# Minibinder mutations against a MerR family DNA-binding transcriptional regulator

Target, the MerR family regulator: MRIGELARRSGVSVRSLRYYEEQRLLTSERSPRGQRHYREHDVERVLFLQRLYSAGLSSRTILELLPCVDSPSLANAQAALERMEQEREKLSAHIAELLRTRESLDEAMAAARRHMLEEAQAPTAACA

Starting binder, 64 residues: GKLTEEEKEKIFQEAVEIFNKKAKEAKEAKKKGEPYNPFFDSEPGQFLFNIYAYEEVEKLDALQ

Folding the sequences together gives this model.
């Protein structure tokens, strides 16, 4: 199939597919006339790439995971699992940071609310 | 005791072959419009199965 049909079947733009090729995540074949063609398996691959990108993984990280399915072995499965665990740890650290940021916002909002209530309760004769 | 690395690799490859057979069956059933398990007709399924197979081989080795 040509790139337009791959885009329609996988639900991604042609621009995204060209990017995947640049990142060596997707490979085309050449027809006898030199046109780029894609296989039925490439639809499954693009859908898989979309899931991995949705999990926040970089193209470089995805390249490290693909040998687990392209060349299955204990070593490649172990490497894929270890990399996913490292990425999970990075995500957990980022979540903790965001939670601390939300706590800081909550404190600022609480302080602002207390100030507004103090102004509303102030005696009417406070001004000179 | 412990399994050798060669023995572990053989068990792992046997598990992968089981998935490949089931994947072939699922793709044939899908093509015919018959019921099939979508897990075996997907690369995410293959990926997760291979991770699971690795973990099970390591558990088996630990029991030896």
């Amino acid at each position: 199939m040509r790139i337009g049909e791959l885009a329609r079947r996988s639900g991604v733009s042609v621009r995204s597919l060209r990017y995947y090729e640049e990142q060596r995540l997707l490979t085309s074949e050449r027809s006898p006339r030199g046109q780029r063609h894609y296989r039925e398996h490439d639809v499954e691959r693009v859908l898989f790439l979309q899931r991995l990108y949705s999990a926040g993984l970089s193209s470089r990280t995805i390249l490290e995971l693909l040998p687990c399915v392209d060349s299955p072995s204990l070593a490649n499965a172990q490497a894929a699992l270890e990399r996913m665990e490292q990425e999970r740890e990075k995500l957990s650290a980022h979540i903790a940071e965001l939670l601390r940021t939300r706590e800081s916002l909550d404190e600022a909002m609480a302080a602002a609310r207390r100030h507004m209530l103090e102004e509303a309760q102030a005696p009417t004769a406070a001004c000179a | 005791g412990k399994l050798t690395e060669e023995e572990k690799e053989k068990i792992f490859q046997e598990a992968v072959e089981i998935f490949n057979k089931k994947a072939k069956e699922a793709k044939e059933a899908k093509k015919k419009g018959e019921p099939y398990n979508p897990f075996f007709d997907s690369e995410p399924g293959q990926f997760l199965f291979n991770i699971y197979a690795y973990e099970e081989v390591e558990k088996l080795d630990a029991l030896q």

The site was mostly helical, with a nonpolar surface formed by target F48, L65, C68, V69, A77, A80, L81 and M84. Target E44, R45 and R51 made a charged edge, and target P72, S73 and L74 lay on another side. The binder's second helix ran along the nonpolar surface, while its first helix met P72 through L74. The structures and binding outcomes here were all predictions, with no laboratory measurements behind them.

1. For E43W with I51K, predicted binding to the target was far lower than for the starting design. Binder E43 had formed a salt bridge with target R45, and binder I51 had sat among target C68, A77, A80, L81 and M84. The candidate could not be placed reliably. Burying lysine among nonpolar groups was probably costly, though its effect could not be separated from the tryptophan's.

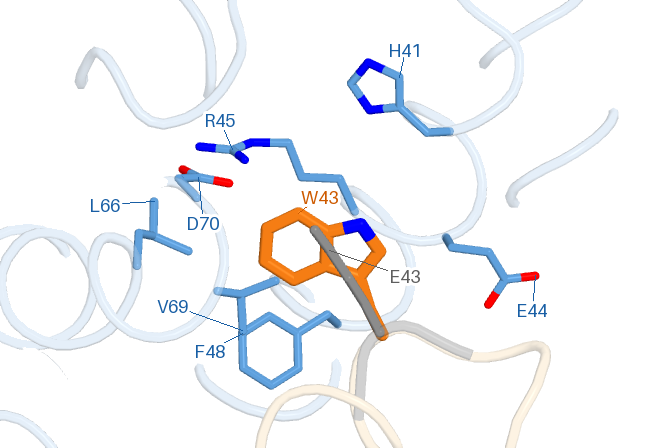
E43W, with the old side chain in gray, the new one in orange, and target residues including R45, F48 and V69 in blue. Dashes in these pictures mark polar contacts in a single prediction; the description keeps to bonds found in a majority of the models.

2. What E9K with I51L did, basically, was sharply reduce predicted binding. Binder E9 had rested against target S73 and L74 and hydrogen-bonded to the L74 backbone. No dependable complex emerged. Lysine cannot accept a hydrogen bond as glutamate does, and leucine branches differently from isoleucine, so either mutation might have spoiled the fit.

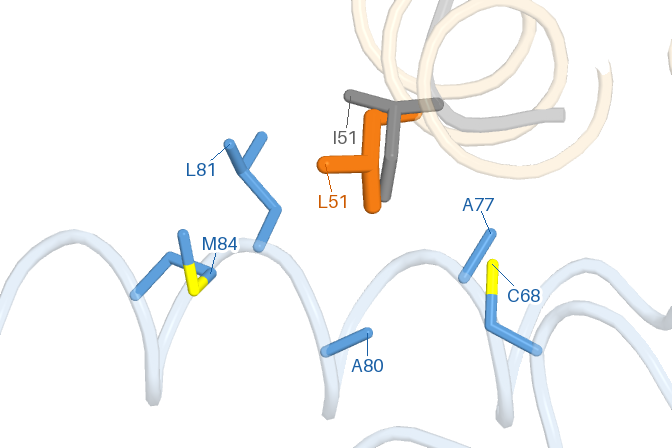
I51L among target C68, A77, A80, L81 and M84.

3. The modelled interaction between the target and the E9L, F47M variant suffered badly. Binder F47 had occupied the middle of the site, touching target F48, L65, C68, V69, A80 and M84. The new binding arrangement was uncertain. Flexible methionine may have filled that space less well than a ring, and leucine at binder position 9 had no polar group for the target backbone.

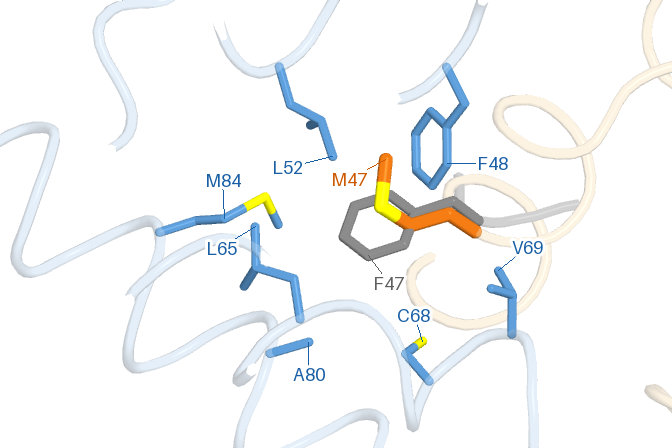
F47M overlaid on the earlier pose, with target residues including F48, L65, C68 and M84.

4. When D41V and P44E were made in this binder, predicted binding went up. Binder E44 kept the proline's contacts with target F48 and R51 and added a salt bridge to R51. In the binder's loop, D41 had sat near the like charge of target E44, which the neutral valine only grazed. Pairing opposite charges and removing a repulsion could each have helped, despite the loss of a salt bridge from binder K27 to target E44. This candidate became the running best.

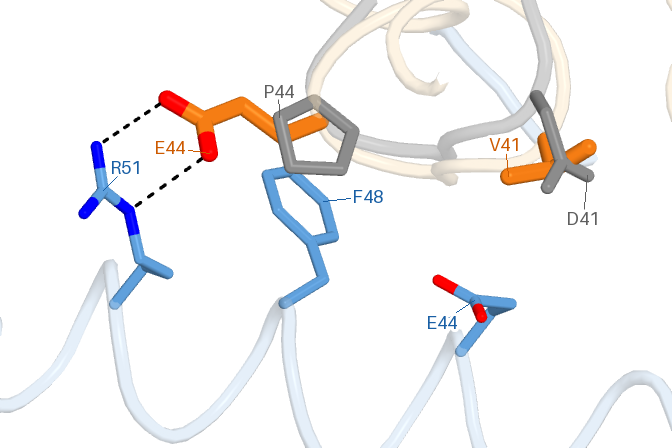
P44E and D41V beside target E44, F48 and R51.

5. It seemed that Q13R and E44K, when placed in the running best, were unfavorable to predicted binding. Binder Q13 had hydrogen-bonded to the backbone of target P72, whereas arginine found no lasting partner. Binder K44 still lay against target F48 and R51, but put a positive charge where the salt bridge had been. Both changes plausibly contributed, and neither was kept.

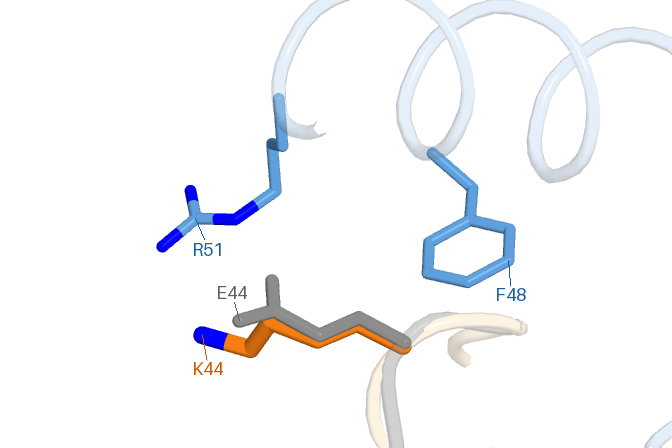
E44K beside target F48 and R51.

6. In terms of predicted binding, E9L with N50I was a large step backward from the running best. Binder L9 only brushed target L74, without the glutamate's hydrogen bond. Binder I50 traded a hydrogen bond to the target C68 backbone for packing against target C68, V69 and P72. Elsewhere, binder Q46 gained a bond to the target V69 backbone, but binder Q13 lost its bond to target P72, and binder I51 left target C68 and A80. A looser hold around the target's loop may explain the decline.

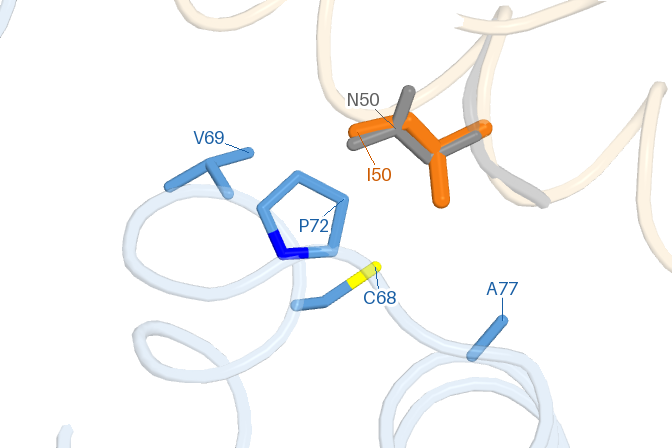
N50I with target C68, V69, P72 and A77.

7. For E5D with E44K, computed binding was much lower. Binder E5 had only skimmed target L74, and the shorter aspartate made no regular contact. Binder K44 again replaced the salt bridge to target R51 with a pairing of like charges, the likelier cause. The contacts did not explain why this loss exceeded that of candidate 5.

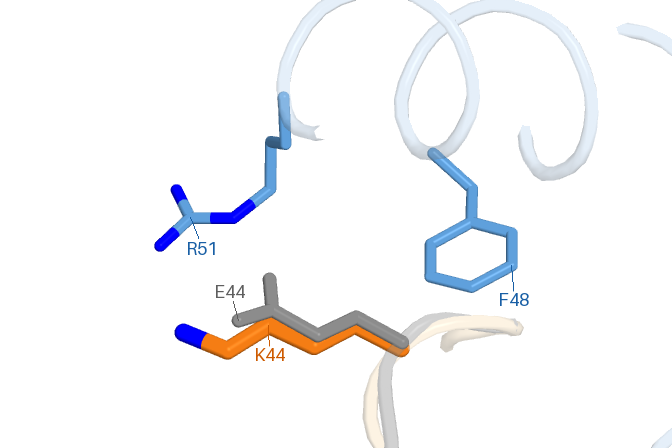
E44K with target F48 and R51.

8. What N50Y with Y54L did, basically, was leave predicted binding about as it was. Binder Y50 gave up the backbone hydrogen bond and leaned on target C68 and P72. Binder L54 retained target A77, Q78 and L81 but lost L74, which binder K8 now touched. Binder I51 drew away from target C68, A77 and A80. Gains and losses may have cancelled, and the running best was unchanged.

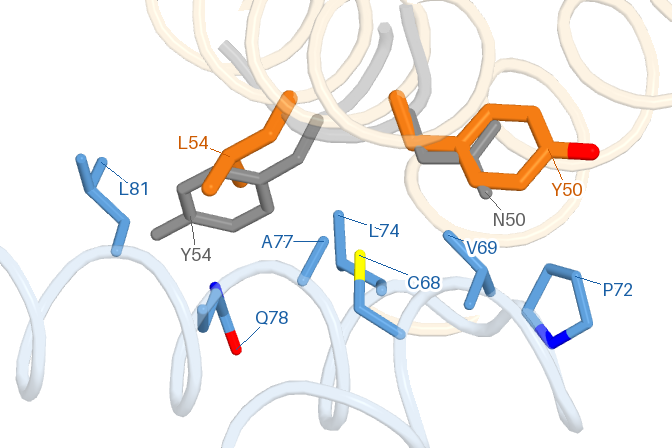
Y54L and N50Y with target residues including C68, P72, L74 and L81.

9. The predicted interaction between the target and the E9F, E43N variant suffered greatly. Binder E9 had bonded to the target L74 backbone, and binder E43 had made a hydrogen bond to target H41 and a salt bridge to target R45. Phenylalanine could not supply the backbone bond, a possible cause, but there was no trustworthy complex in which to check.

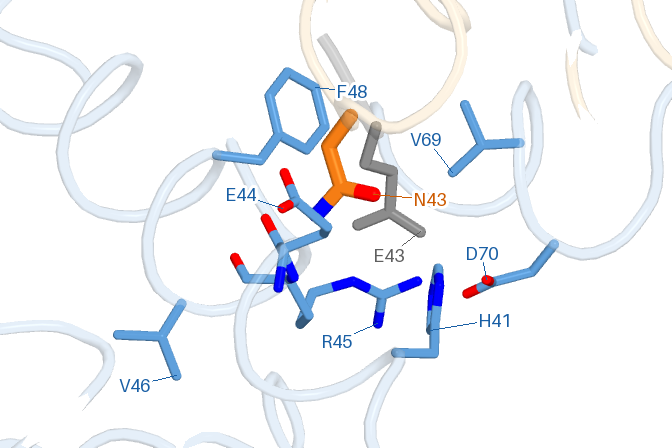
E43N overlaid on the earlier pose, near target H41, R45, F48 and V69.

10. When S42T and Y54N were made in this binder, expected binding went down steeply. Binder S42, in the loop, had hardly reached target E44, while binder Y54 had covered target L74, A77, Q78 and L81. The candidate's placement was unresolved. Small, polar asparagine probably covered that largely nonpolar patch poorly, although threonine might also have disturbed the loop.

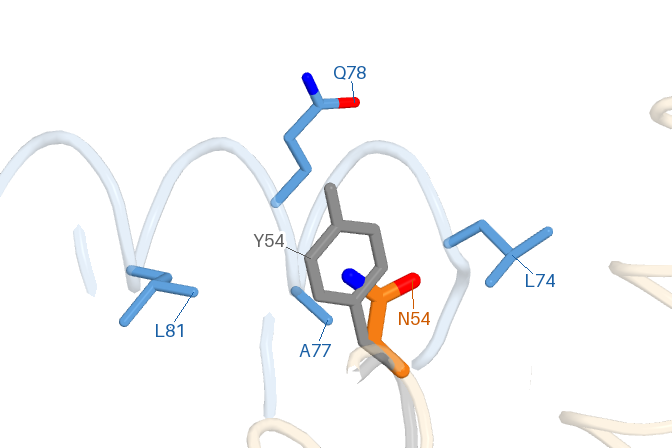
Y54N overlaid on the earlier pose, with target L74, A77, Q78 and L81.

11. It seemed that E43W and Y54N, when placed in the running best, were highly unfavorable to modelled binding. Binder W43 spread across target E44, R45, F48, L66 and V69, but made none of the glutamate's polar bonds. Binder N54 touched target L74 and A77 and hydrogen-bonded to target Q78, while losing target L81. The pair apparently put nonpolar bulk at the charged edge and removed it where it had been useful.

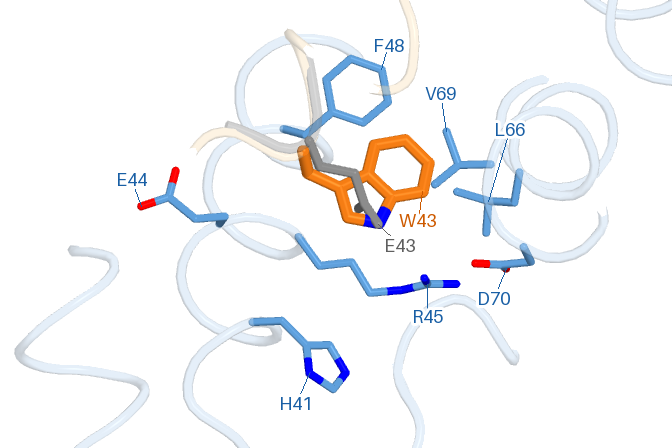
E43W with target residues including E44, R45, F48, L66 and V69.

12. In terms of computed binding, F12L with E44Y was a long step backward from the running best. Binder L12 kept target S73 and L74 but no longer reached target P72 and A77, as the ring had. Binder Y44 lay against target F48 and R51 without a salt bridge. A new contact between binder K8 and target L74 apparently could not offset these losses.

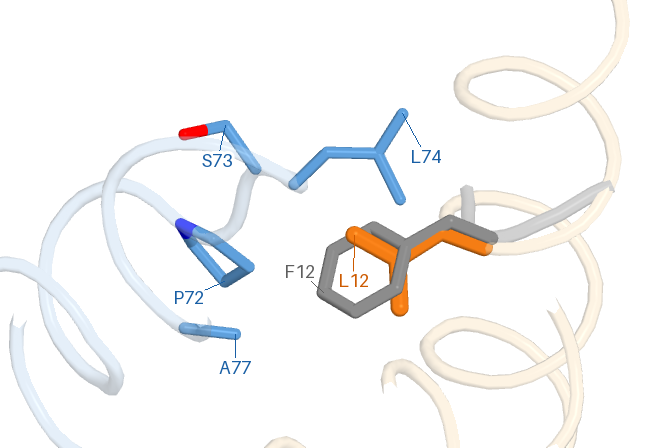
F12L beside target P72, S73, L74 and A77.

13. For E55L with E56Q, predicted binding was higher. Binder position 55, on the second helix, touched target L81 both before and after, and position 56 had no persistent target contact in either form. Leucine was plausibly a better neighbor for L81 than a charged glutamate, though the binder's reduced negative charge might also have mattered. Both mutations were carried into the running best.

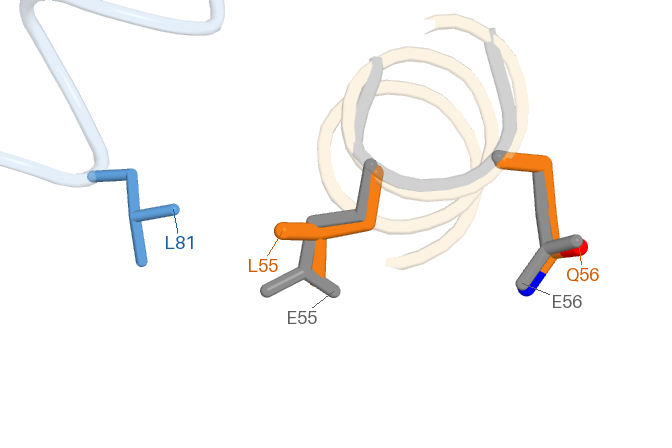
E55L and E56Q with target L81.

14. What E43L with E44W did, basically, was greatly reduce predicted binding. These adjacent binder glutamates had formed salt bridges with target R45 and R51, respectively. No convincing bound structure was found for the candidate. Nonpolar replacements would presumably have left both arginines without their polar partners.

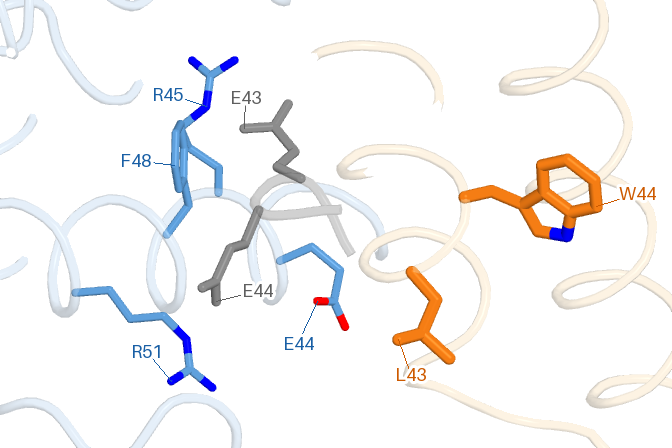
E43L and E44W overlaid on the earlier pose, with target E44, R45, F48 and R51.

15. The modelled interaction between the target and the E17A, N37D variant was essentially unaffected. Binder position 17, in the first helix, and position 37, in the loop, made no sustained contact with the target before or after. That probably explained the flat result, and neither mutation was kept.

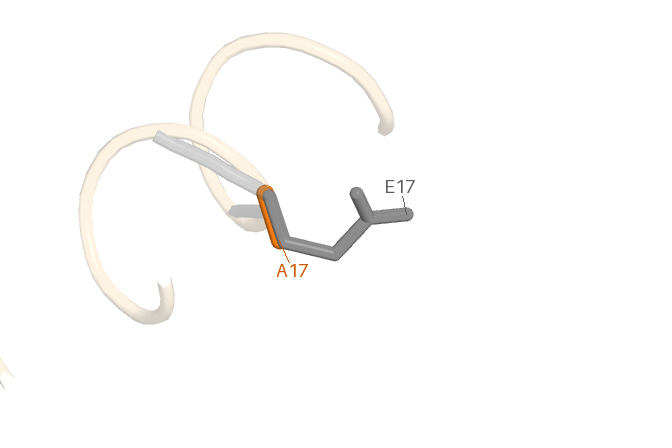
E17A, with no target residue close enough to be drawn.

16. When E44W and G45S were made in this binder, predicted binding went down markedly. Binder E44 had paired with target R51, while binder G45 had made no consistent target contact. The candidate's position on the target was unclear. Losing the salt bridge fitted the earlier replacements of this glutamate, though a side chain at binder position 45 might also have crowded the helix.

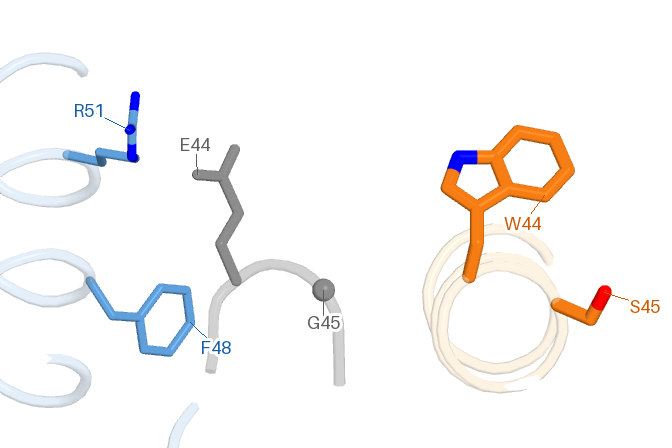
E44W and G45S overlaid on the earlier pose, with target F48 and R51.

17. It seemed that F12Y and E44Q, when placed in the running best, were unfavorable to computed binding. Binder Y12 preserved the ring's contacts with target P72, S73, L74 and A77. Binder Q44 still touched target F48 and R51, with a hydrogen bond to R51 replacing the salt bridge. Since glutamine nearly matches glutamate in shape, this suggested that the charge mattered, although the tyrosine hydroxyl could have shared the cost.

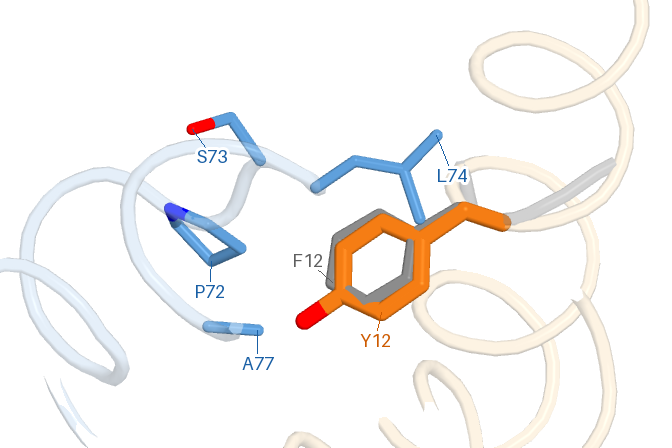
F12Y beside target P72, S73, L74 and A77.

18. In terms of predicted binding, E43N with N50S was neither a clear gain nor a clear loss relative to the running best. Binder N43 hydrogen-bonded to target R45 in place of the salt bridge, touched target F48 and V69, and removed a like charge near target D70. Binder S50 preserved the bond to the target C68 backbone, though binder I51 lost contact with C68. Neutral polar residues apparently sufficed, which pointed to E9F as the likelier problem in candidate 9. Neither mutation was kept.

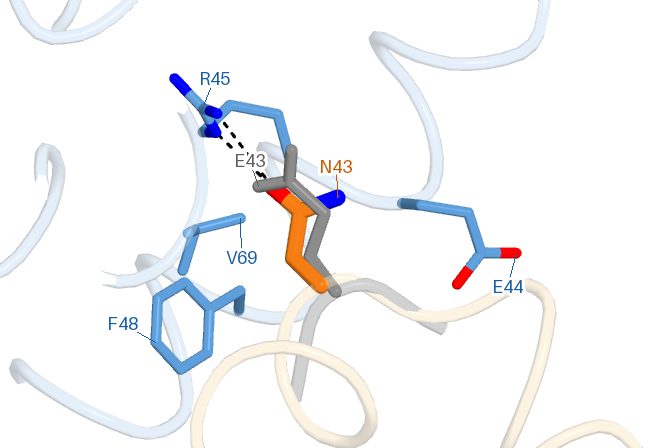
E43N with target E44, R45, F48 and V69.

The best design overall was candidate 13, which carried D41V, P44E, E55L and E56Q. It was predicted to bind far better than the starting design, and its interface was modelled with confidence.

Final binder: GKLTEEEKEKIFQEAVEIFNKKAKEAKEAKKKGEPYNPFFVSEEGQFLFNIYAYLQVEKLDALQ

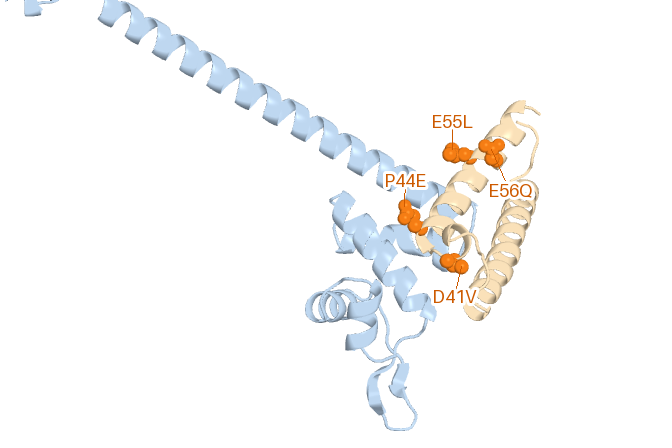
The whole final complex, with the target in pale blue, the binder in pale orange, and side chains that differ from the start as orange spheres.

The predictions favored a nonpolar center with matched polar edges, although mutations always came in pairs, so individual preferences remained inferences. Binder F47 and I51 filled the surface around target C68 and M84, and binder F12 laid a ring against target P72, S73, L74 and A77. Every candidate that altered these binder residues fared worse. Near target L81, the favored designs had leucine at binder position 55 and a sizable hydrophobic side chain at 54, where leucine was tolerated alongside N50Y but both asparagine candidates did poorly.

At the edges, the predictions favored glutamate at binder position 44 for target R51, glutamate at 9 for the target L74 backbone, and a polar residue at 43, glutamate or asparagine, for target R45. A neutral residue at binder position 41 appeared to suit nearby target E44, and binder position 50 accommodated asparagine, serine or tyrosine in the pairings tried. The binder changes they argued against were replacing E9 or E44, putting large nonpolar residues at 43, burying a charge at 51, and giving up the rings at 12 and 47.